# Ranking nanobody variants against an ArsR-type protein

The target is an ArsR-type helix-turn-helix domain protein from Pseudomonadota, and the binder is a 124-residue nanobody.

Target sequence: MTETHQPCCTELPEMSSEQLARLASLFRLLGDEGRLKLVMACIDAPQPVCCLSEISGMSQPLTSHHLRGLREARILKSSRRGKQVLYELDDHHIRHVVLDLASHVLEPCD

Starting nanobody: EVQLLESGGGEVQPGGSLRLSCAASGFTFSTYGMSWYRQAPGKQREWVSYIALINLTFYAESVKGRFTISRDNAKNTLYLQMSSLRAEDTAVYYCAKIDSNPPDTDDYDGLYVWGQGTLVTVKP

The two are predicted to dock like this:
Amino acid sequence: MTETHQPCCTELPEMSSEQLARLASLFRLLGDEGRLKLVMACIDAPQPVCCLSEISGMSQPLTSHHLRGLREARILKSSRRGKQVLYELDDHHIRHVVLDLASHVLEPCD
Amino acid sequence: EVQLLESGGGEVQPGGSLRLSCAASGFTFSTYGMSWYRQAPGKQREWVSYIALINLTFYAESVKGRFTISRDNAKNTLYLQMSSLRAEDTAVYYCAKIDSNPPDTDDYDGLYVWGQGTLVTVKP
């Protein structure tokens, strides 16, 4: 063994036990039907909280509770437009994962 | 510029059906979710339905099972098929898209780009 060096462009990224646990926690958060509805409602565009409450069929307090948890996990992010708070997917990675899984579920099972 | 133009409204008997259309231009229609809203005389505008990519659809409880939202990305057109219409469905119907750069606003409506609306009247 000649030296310690950084992996170059030919090596794949590795995940630590802690990183894998964080990824698993992310999927657990998405595994709740109520939270998943909120994420799906935001898939194309930012949505205000009152609209998300209507879309999900949950009360506004429960909707806000889930939205805060999703924001803290960086699944969603929020922005403000005057008195309105909008939620949207945090980045394109989240969007791609959710869209790909949704497409998988919607494919015919033949 | 984003433009939305509704059509297909009219008068109908209770239990009847109508199909609304919304012609869209000025943005990449196929990459955005689209909404229908309605406003009865003297009432606030209310959400009716939303369609996301991959035909994921959501409906207000008052219209579930009676209304069907759909889209034709090749024609840049959003649809609302309404059936089993009731007097309480009488309203001006709007299609809407969230503004790509919405202004600061105290009013929820300011977050969206709206069409002109199409009137649906369900006879008594």
């Amino acid at each position: 063994m000649t030296e310690t060096h950084q992996p170059c462009c030919t090596e794949l990224p590795e995940m630590s036990s802690e990183q894998l646990a964080r990824l698993a926690s992310l999927f657990r958060l998405l595994g709740d039907e109520g939270r998943l509805k909120l994420v799906m409602a935001c898939i194309d565009a930012p949505q205000p909280v009152c609209c998300l409450s209507e879309i999900s069929g949950m009360s506004q307090p429960l909707t806000s509770h889930h939205l805060r948890g999703l924001r803290e996990a960086r699944i969603l992010k929020s922005s403000r437009r005057g008195k309105q708070v909008l939620y949207e997917l945090d980045d394109h990675h989240i969007r791609h994962v959710v869209l790909d899984l949704a497409s998988h579920v919607l494919e015919p099972c033949d | 510029e984003v433009q939305l133009l509704e059509s297909g409204g009219g008068e109908v008997q209770p239990g009847g059906s109508l199909r609304l259309s919304c012609a869209a231009s000025g943005f990449t229609f196929s990459t955005y979710g689209m909404s229908w809203y309605r406003q009865a005389p003297g009432k606030q505008r209310e959400w009716v339905s939303y369609i996301a990519l991959i035909n994921l659809t959501f409906y207000a409880e008052s219209v579930k099972g009676r209304f069907t939202i759909s889209r034709d990305n090749a024609k840049n057109t959003l649809y609302l098929q309404m059936s089993s219409l009731r007097a309480e469905d009488t309203a001006v119907y709007y299609c809407a898209k969230i503004d790509s750069n919405p202004p600061d606003t105290d009013d929820y409506d300011g977050l969206y780009v709206w069409g002109q609306g199409t009137l649906v009247t369900v006879k008594p």

The site on the target spans a largely hydrophobic helical surface (M40, I43, I55, L99, A102), a loop from D44 to P48, a helical patch bearing C50, C51 and E54, and a hairpin from R80 to L86.

All structures and binding outcomes here are computed, not measured. Numbering is sequential along each chain and follows no antibody scheme. Each variant is built on and compared with the current lead, initially the starting nanobody.

## 1. Y108R

Problem: Would dropping Y108R from the panel mean missing a better binder?

Solution: Yes, it is predicted to bind better and becomes the current lead. In CDR3, tyrosine lies against target P48, C50 and C51; arginine keeps only the cysteines. Its positive charge may suit the nearby target E54. Elsewhere, binder D104 gains a hydrogen bond to the target's G82 backbone, while binder F58 leaves target M40.

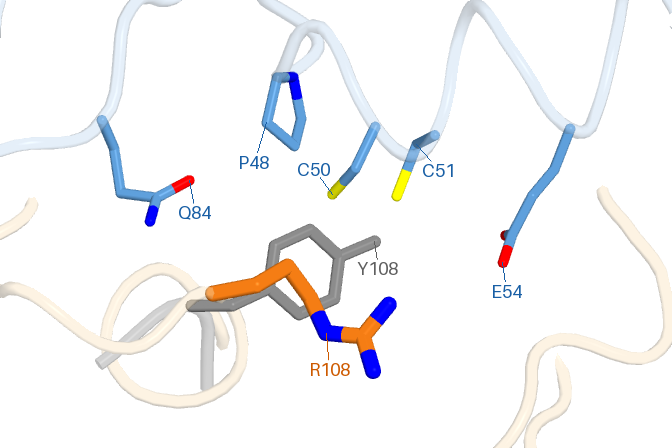
Y108R, with the old side chain gray, the new one orange, and target P48, C50, C51, E54 and Q84 blue. These views use one predicted model apiece and draw its polar contacts as dashes; the text goes by what most predictions agree on, which may be fewer bonds.

## 2. Y32F/N101S

Problem: Does Y32F/N101S weaken the interaction with the target?

Solution: No, the modelled interaction is essentially unaffected, and the lead stays. Y32 in CDR1 only grazes target D44, as N101 in CDR3 does target R81, and neither replacement makes a lasting contact. Binder F58 regains target M40 while binder L111 loses target L86, shifts that may offset each other.

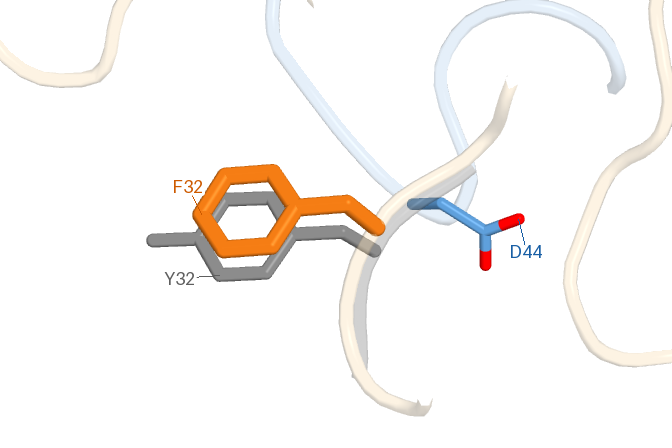
Y32F beside target D44.

## 3. L53R

Problem: Does L53R make this nanobody a better binder?

Solution: No, predicted binding is about the same, so the lead stands. In CDR2, leucine rests against target D44 and hydrogen-bonds to it through the backbone. Arginine keeps both contacts and adds a salt bridge to that aspartate, but also approaches target R95. Attraction and repulsion may roughly cancel.

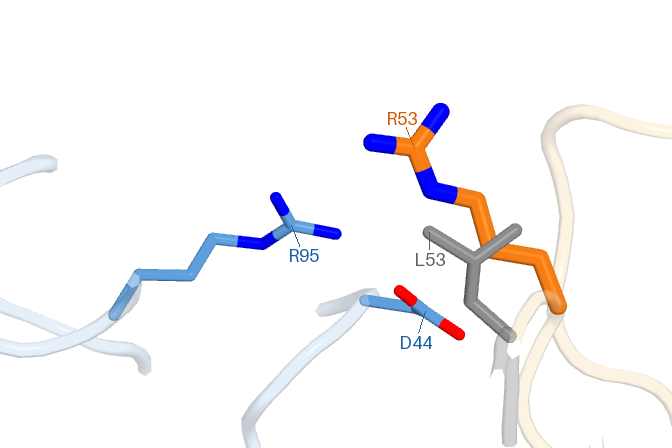
L53R with target D44 and R95.

## 4. Y32S

Problem: Is Y32S tolerated without loss of affinity?

Solution: Yes, and predicted affinity even improves, so Y32S joins the lead. Serine, like tyrosine, hardly reaches target D44, so direct contacts do not explain the gain. Binder F58 returns to target M40, but it also does so in variants 2 and 3 without benefit. A small residue here may help neighbouring loops settle.

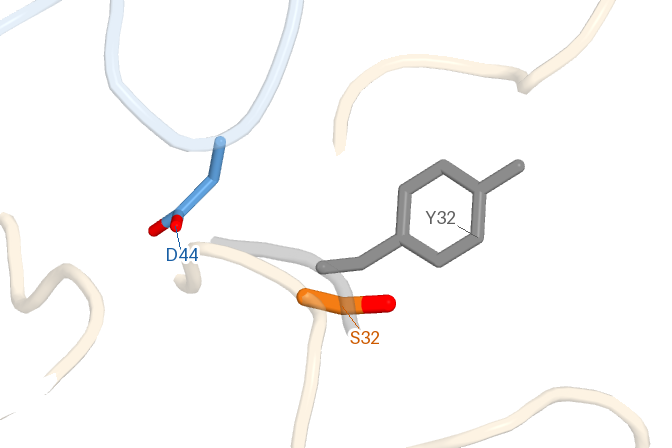
Y32S near target D44.

## 5. L53R

Problem: With binder S32 in place, does the L53R variant bind more tightly than the current lead?

Solution: No, it is predicted to bind about as tightly and is not kept. Arginine again adds a salt bridge to leucine's contacts with target D44, and now also reaches target L99. The like charge of target R95 remains close, possibly offsetting these additions.

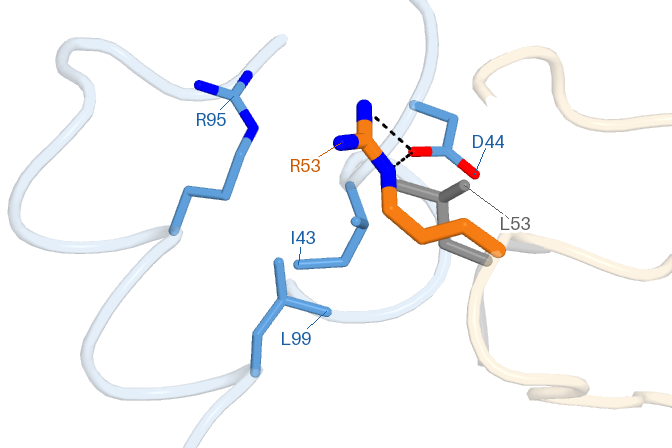
L53R among target I43, D44, R95 and L99.

## 6. L53R/Y112F

Problem: Is L53R/Y112F affinity-enhancing, affinity-reducing or neutral?

Solution: Affinity-enhancing in the prediction, and both mutations are carried forward. Binder R53 bridges to target D44 and lies along target I43 and L99, though still near R95. In CDR3, Y112 only skims target Q47, P48 and C51, whereas phenylalanine, lacking the hydroxyl, settles against C51. Since L53R alone is neutral, Y112F appears to tip the balance, but it may need the arginine to do so.

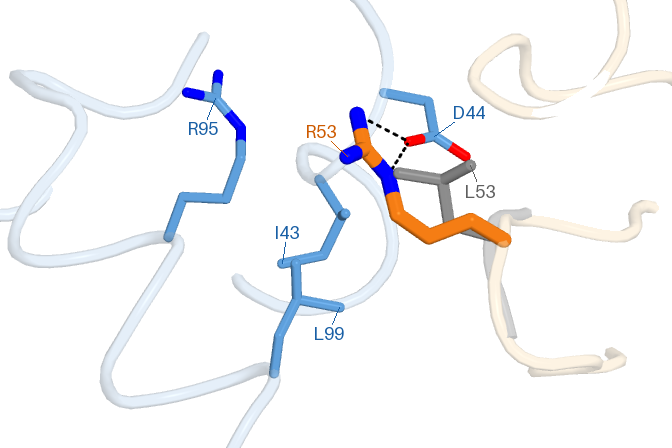
The L53R mutation of this pair, with target I43, D44, R95 and L99.

## 7. R108Y

Problem: Would leaving out the reversion R108Y mean overlooking a better binder?

Solution: No, drop it; predicted binding declines sharply. In the current lead, binder R108 contacts target C50 and C51 and forms a salt bridge with E54. Tyrosine keeps the cysteines and recovers target P48 but cannot pair with the charge. Together with variant 1, this suggests that charge pairing matters more here than extra aromatic surface.

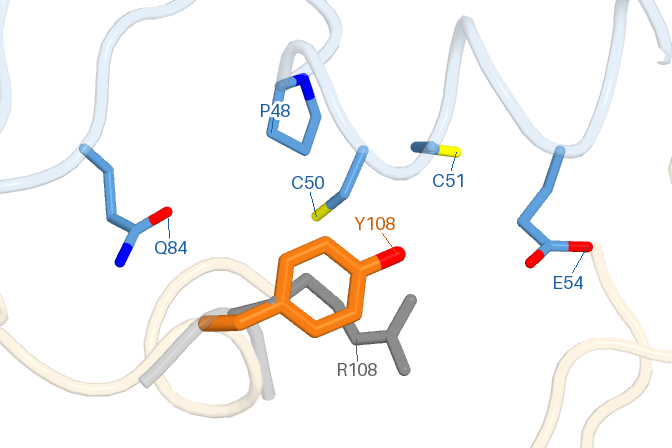
R108Y with target P48, C50, C51 and E54.

## 8. T105Y

Problem: Does T105Y weaken the interaction?

Solution: Yes, the computed interaction weakens, and the mutation is set aside. T105 in CDR3 makes backbone-to-backbone hydrogen bonds with target R81 and K83. Tyrosine loses these and merely leans on R81, while binder D104 and L111 also lose hairpin contacts. Threonine's branched side chain favors extended backbones, which may help align the loop with the hairpin.

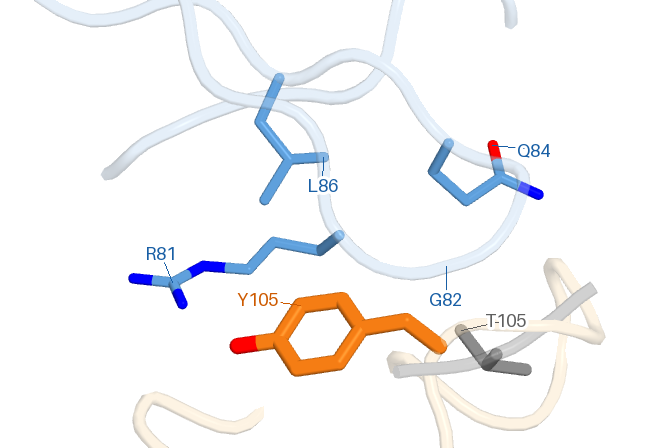
T105Y with target R81, G82, Q84 and L86.

## 9. S32Y

Problem: Does S32Y make the current lead a better binder?

Solution: No, a worse one by prediction, so serine stays. Serine brushes target D44, and tyrosine has no stable target contact. The cost seems indirect: in CDR2, R53 loses target I43 and L99, and I54 loses target A102. Bulk in CDR1 may disturb how CDR2 sits.

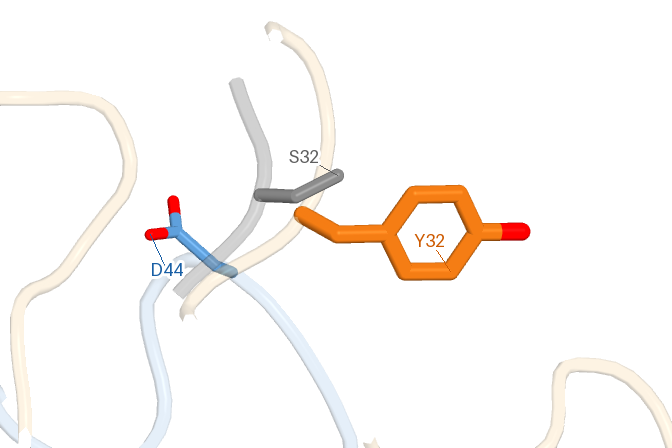
S32Y beside target D44.

## 10. A52L/R53L

Problem: Is A52L/R53L tolerated without loss of affinity?

Solution: No, predicted affinity falls, and neither mutation is kept. At CDR2 position 52, leucine presses on target D44, which alanine scarcely reaches, and binder Y50 gains contact with target A41. However, L53 gives up arginine's salt bridge and its contacts with target I43 and L99, and binder I54 loses target A102. These losses may dominate, but the pair does not separate the two mutations' effects.

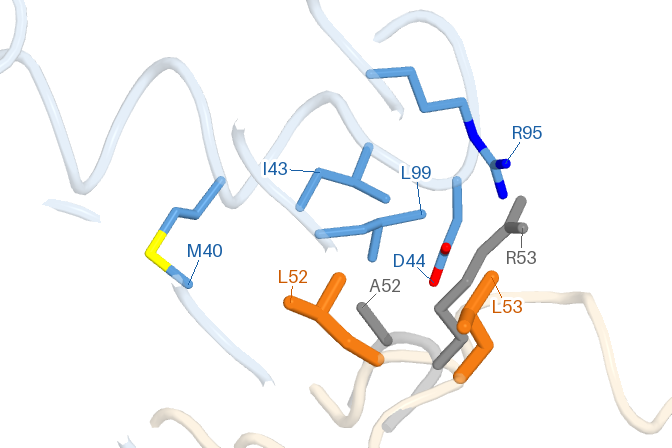
A52L/R53L with target M40, I43, D44, R95 and L99.

## 11. S32E

Problem: Does the S32E variant bind more tightly than the current lead?

Solution: No, it is expected to bind less tightly, and the lead is unchanged. Glutamate, like serine, makes only marginal contact with target D44, although their like charges could be unfavorable. CDR2 loses the same contacts with target I43, L99 and A102 as in S32Y, suggesting that size is a shared problem.

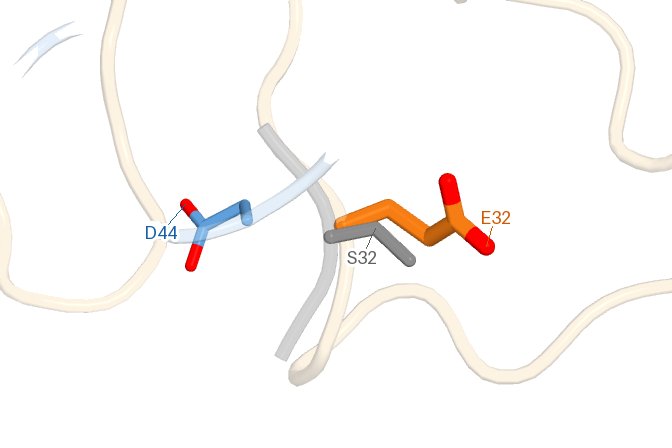
S32E near target D44.

## 12. D106G

Problem: How should D106G be classified: affinity-enhancing, affinity-reducing or neutral?

Solution: Affinity-reducing, as modelled, so aspartate remains. Glycine preserves this CDR3 position's backbone hydrogen bond to target Q84 but loses its contact with target K83. Binder D104 no longer rests on target R81 and G82, and binder T105 loses its backbone bond to R81. Glycine's flexibility may loosen the whole segment.

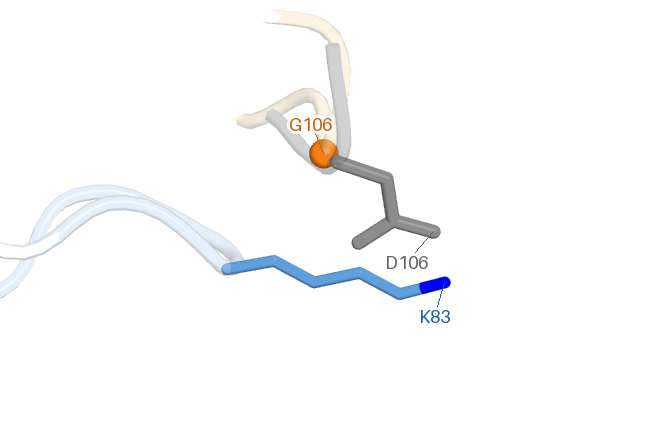
D106G beside target K83.

## 13. L111T

Problem: Would discarding L111T mean missing a better binder?

Solution: No, discard it; predicted binding is far worse. L111 in CDR3 nestles among target P48, R81, Q84 and L86, spanning loop and hairpin. The shorter, more polar threonine only grazes R81 and Q84, probably leaving that space unfilled. Binder Y50, I54 and D104 lose contacts too.

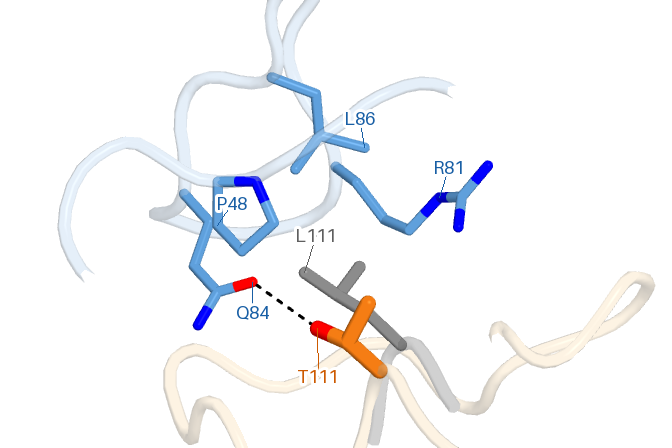
L111T among target P48, R81, Q84 and L86.

## 14. T31K/R53D

Problem: Does T31K/R53D weaken the interaction?

Solution: Yes, it is predicted to, and the lead stands. In CDR1, lysine loses threonine's faint contact with target D44. Binder D53 reverses arginine's charge relationships, bridging to target R95 while sitting near the like charge of target D44, and no longer reaches I43 or L99. That lost nonpolar contact is a plausible cause, though T31K could contribute.

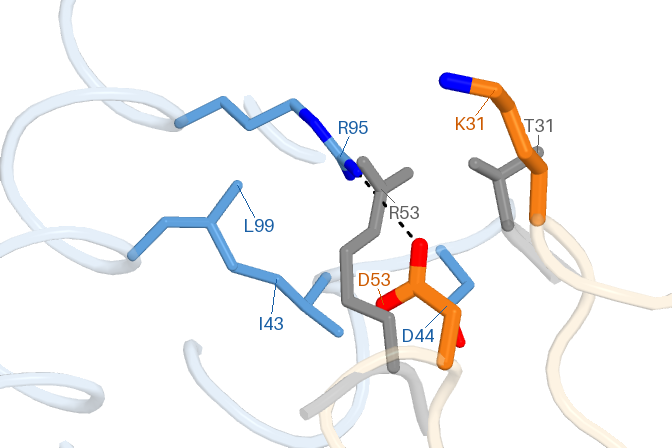
T31K/R53D with target I43, D44, R95 and L99.

## 15. Y50V

Problem: Does Y50V make the nanobody a better binder?

Solution: No, computed binding is much the same, and tyrosine is retained. Y50 in CDR2 hydrogen-bonds to target Q47 and touches target I55. Valine keeps only the I55 contact, suggesting that the hydrogen bond adds little, as is common when water can replace a polar partner.

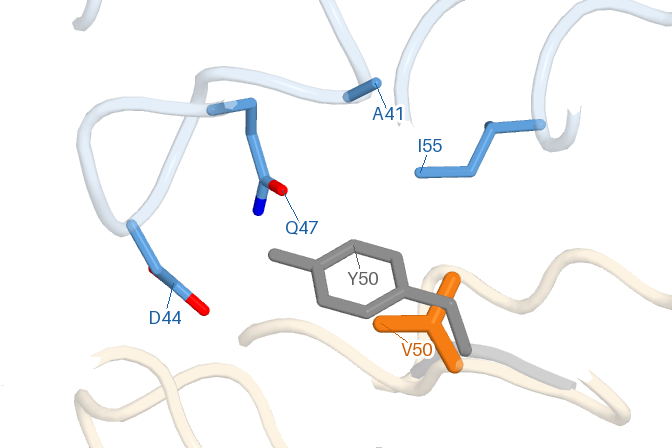
Y50V with target A41, D44, Q47 and I55.

## 16. L111H

Problem: Is L111H tolerated without loss of affinity?

Solution: No, modelled affinity drops, so leucine stays. Histidine keeps target Q84 but loses P48, R81 and L86, and binder D104 and T105 also lose hold of target R81. A new hydrogen bond from binder framework Y37 to target E54 does not compensate. Like threonine, the polar ring seems a poor substitute for leucine's hydrophobic shape.

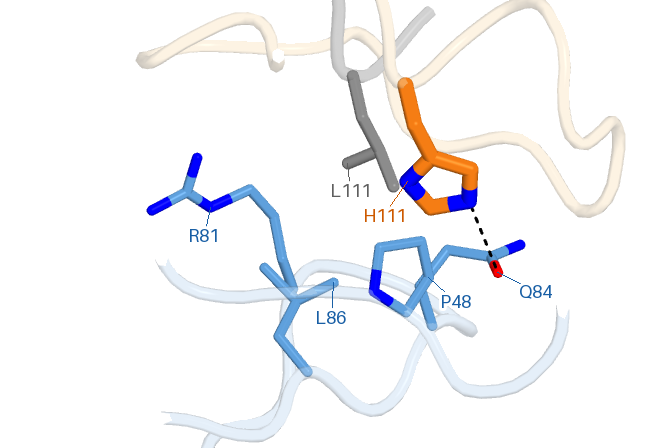
L111H among target P48, R81, Q84 and L86.

## 17. A52I

Problem: Does the A52I variant bind more tightly than the current lead?

Solution: Yes, it is predicted to bind more tightly and becomes the lead. Where alanine only brushes target D44, isoleucine fits against M40, I43 and D44, apparently filling spare room on the helical surface. Binder Y50 gains contact with target A41, including a hydrogen bond to its backbone, and binder L56 shifts from target M40 to A102. Variant 10 also removed binder R53, so it cannot show whether leucine would serve here too.

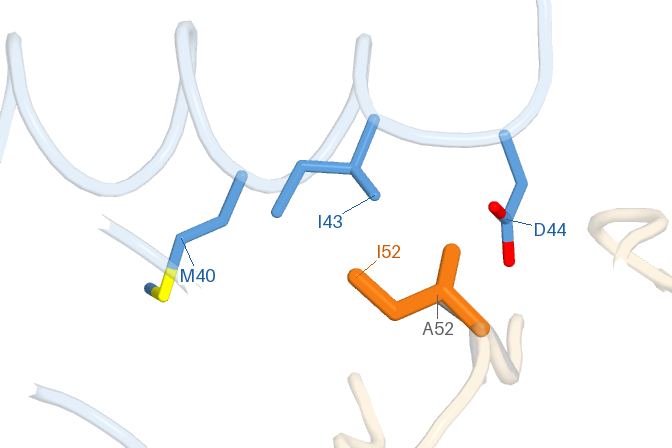
A52I with target M40, I43 and D44.

## What this target wants from a binder

The best design overall carries Y32S/A52I/L53R/Y108R/Y112F. It ranks far above the start in predicted binding, and its interface is modelled with confidence.

Final sequence: EVQLLESGGGEVQPGGSLRLSCAASGFTFSTSGMSWYRQAPGKQREWVSYIIRINLTFYAESVKGRFTISRDNAKNTLYLQMSSLRAEDTAVYYCAKIDSNPPDTDDRDGLFVWGQGTLVTVKP

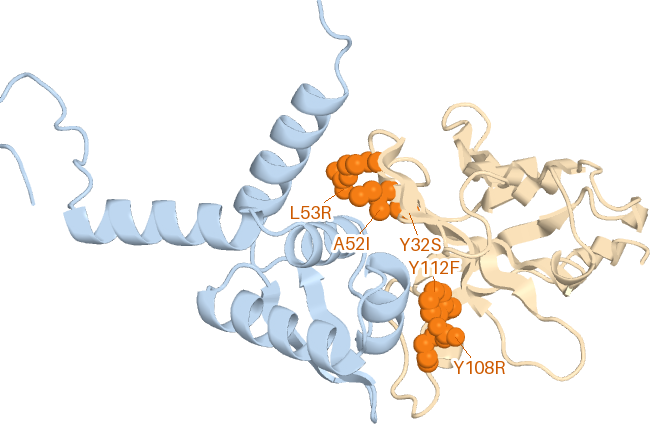
The final complex, with the target pale blue, the binder pale orange and side chains that differ from the start as orange spheres.

In CDR3, the predictions most strongly favor hydrophobic L111 between the target's loop and hairpin, and positively charged R108 beside target E54. They also favor T105 and D106, whose backbones bond to the hairpin.

In CDR2, they favor a branched hydrophobe, I52, against target M40 and I43. Binder R53 pairs with target D44, though its introduction helps only alongside F112, which meets target C51. Binder position 50 accepts valine as well as tyrosine, and position 32 does best with small, uncharged serine. Binder W47, I54 and F58 supply further hydrophobic contacts but are never varied.

The binder substitutions to avoid, on these predictions, are threonine or histidine at 111, tyrosine at 105 or 108, glycine at 106, and tyrosine or glutamate at 32.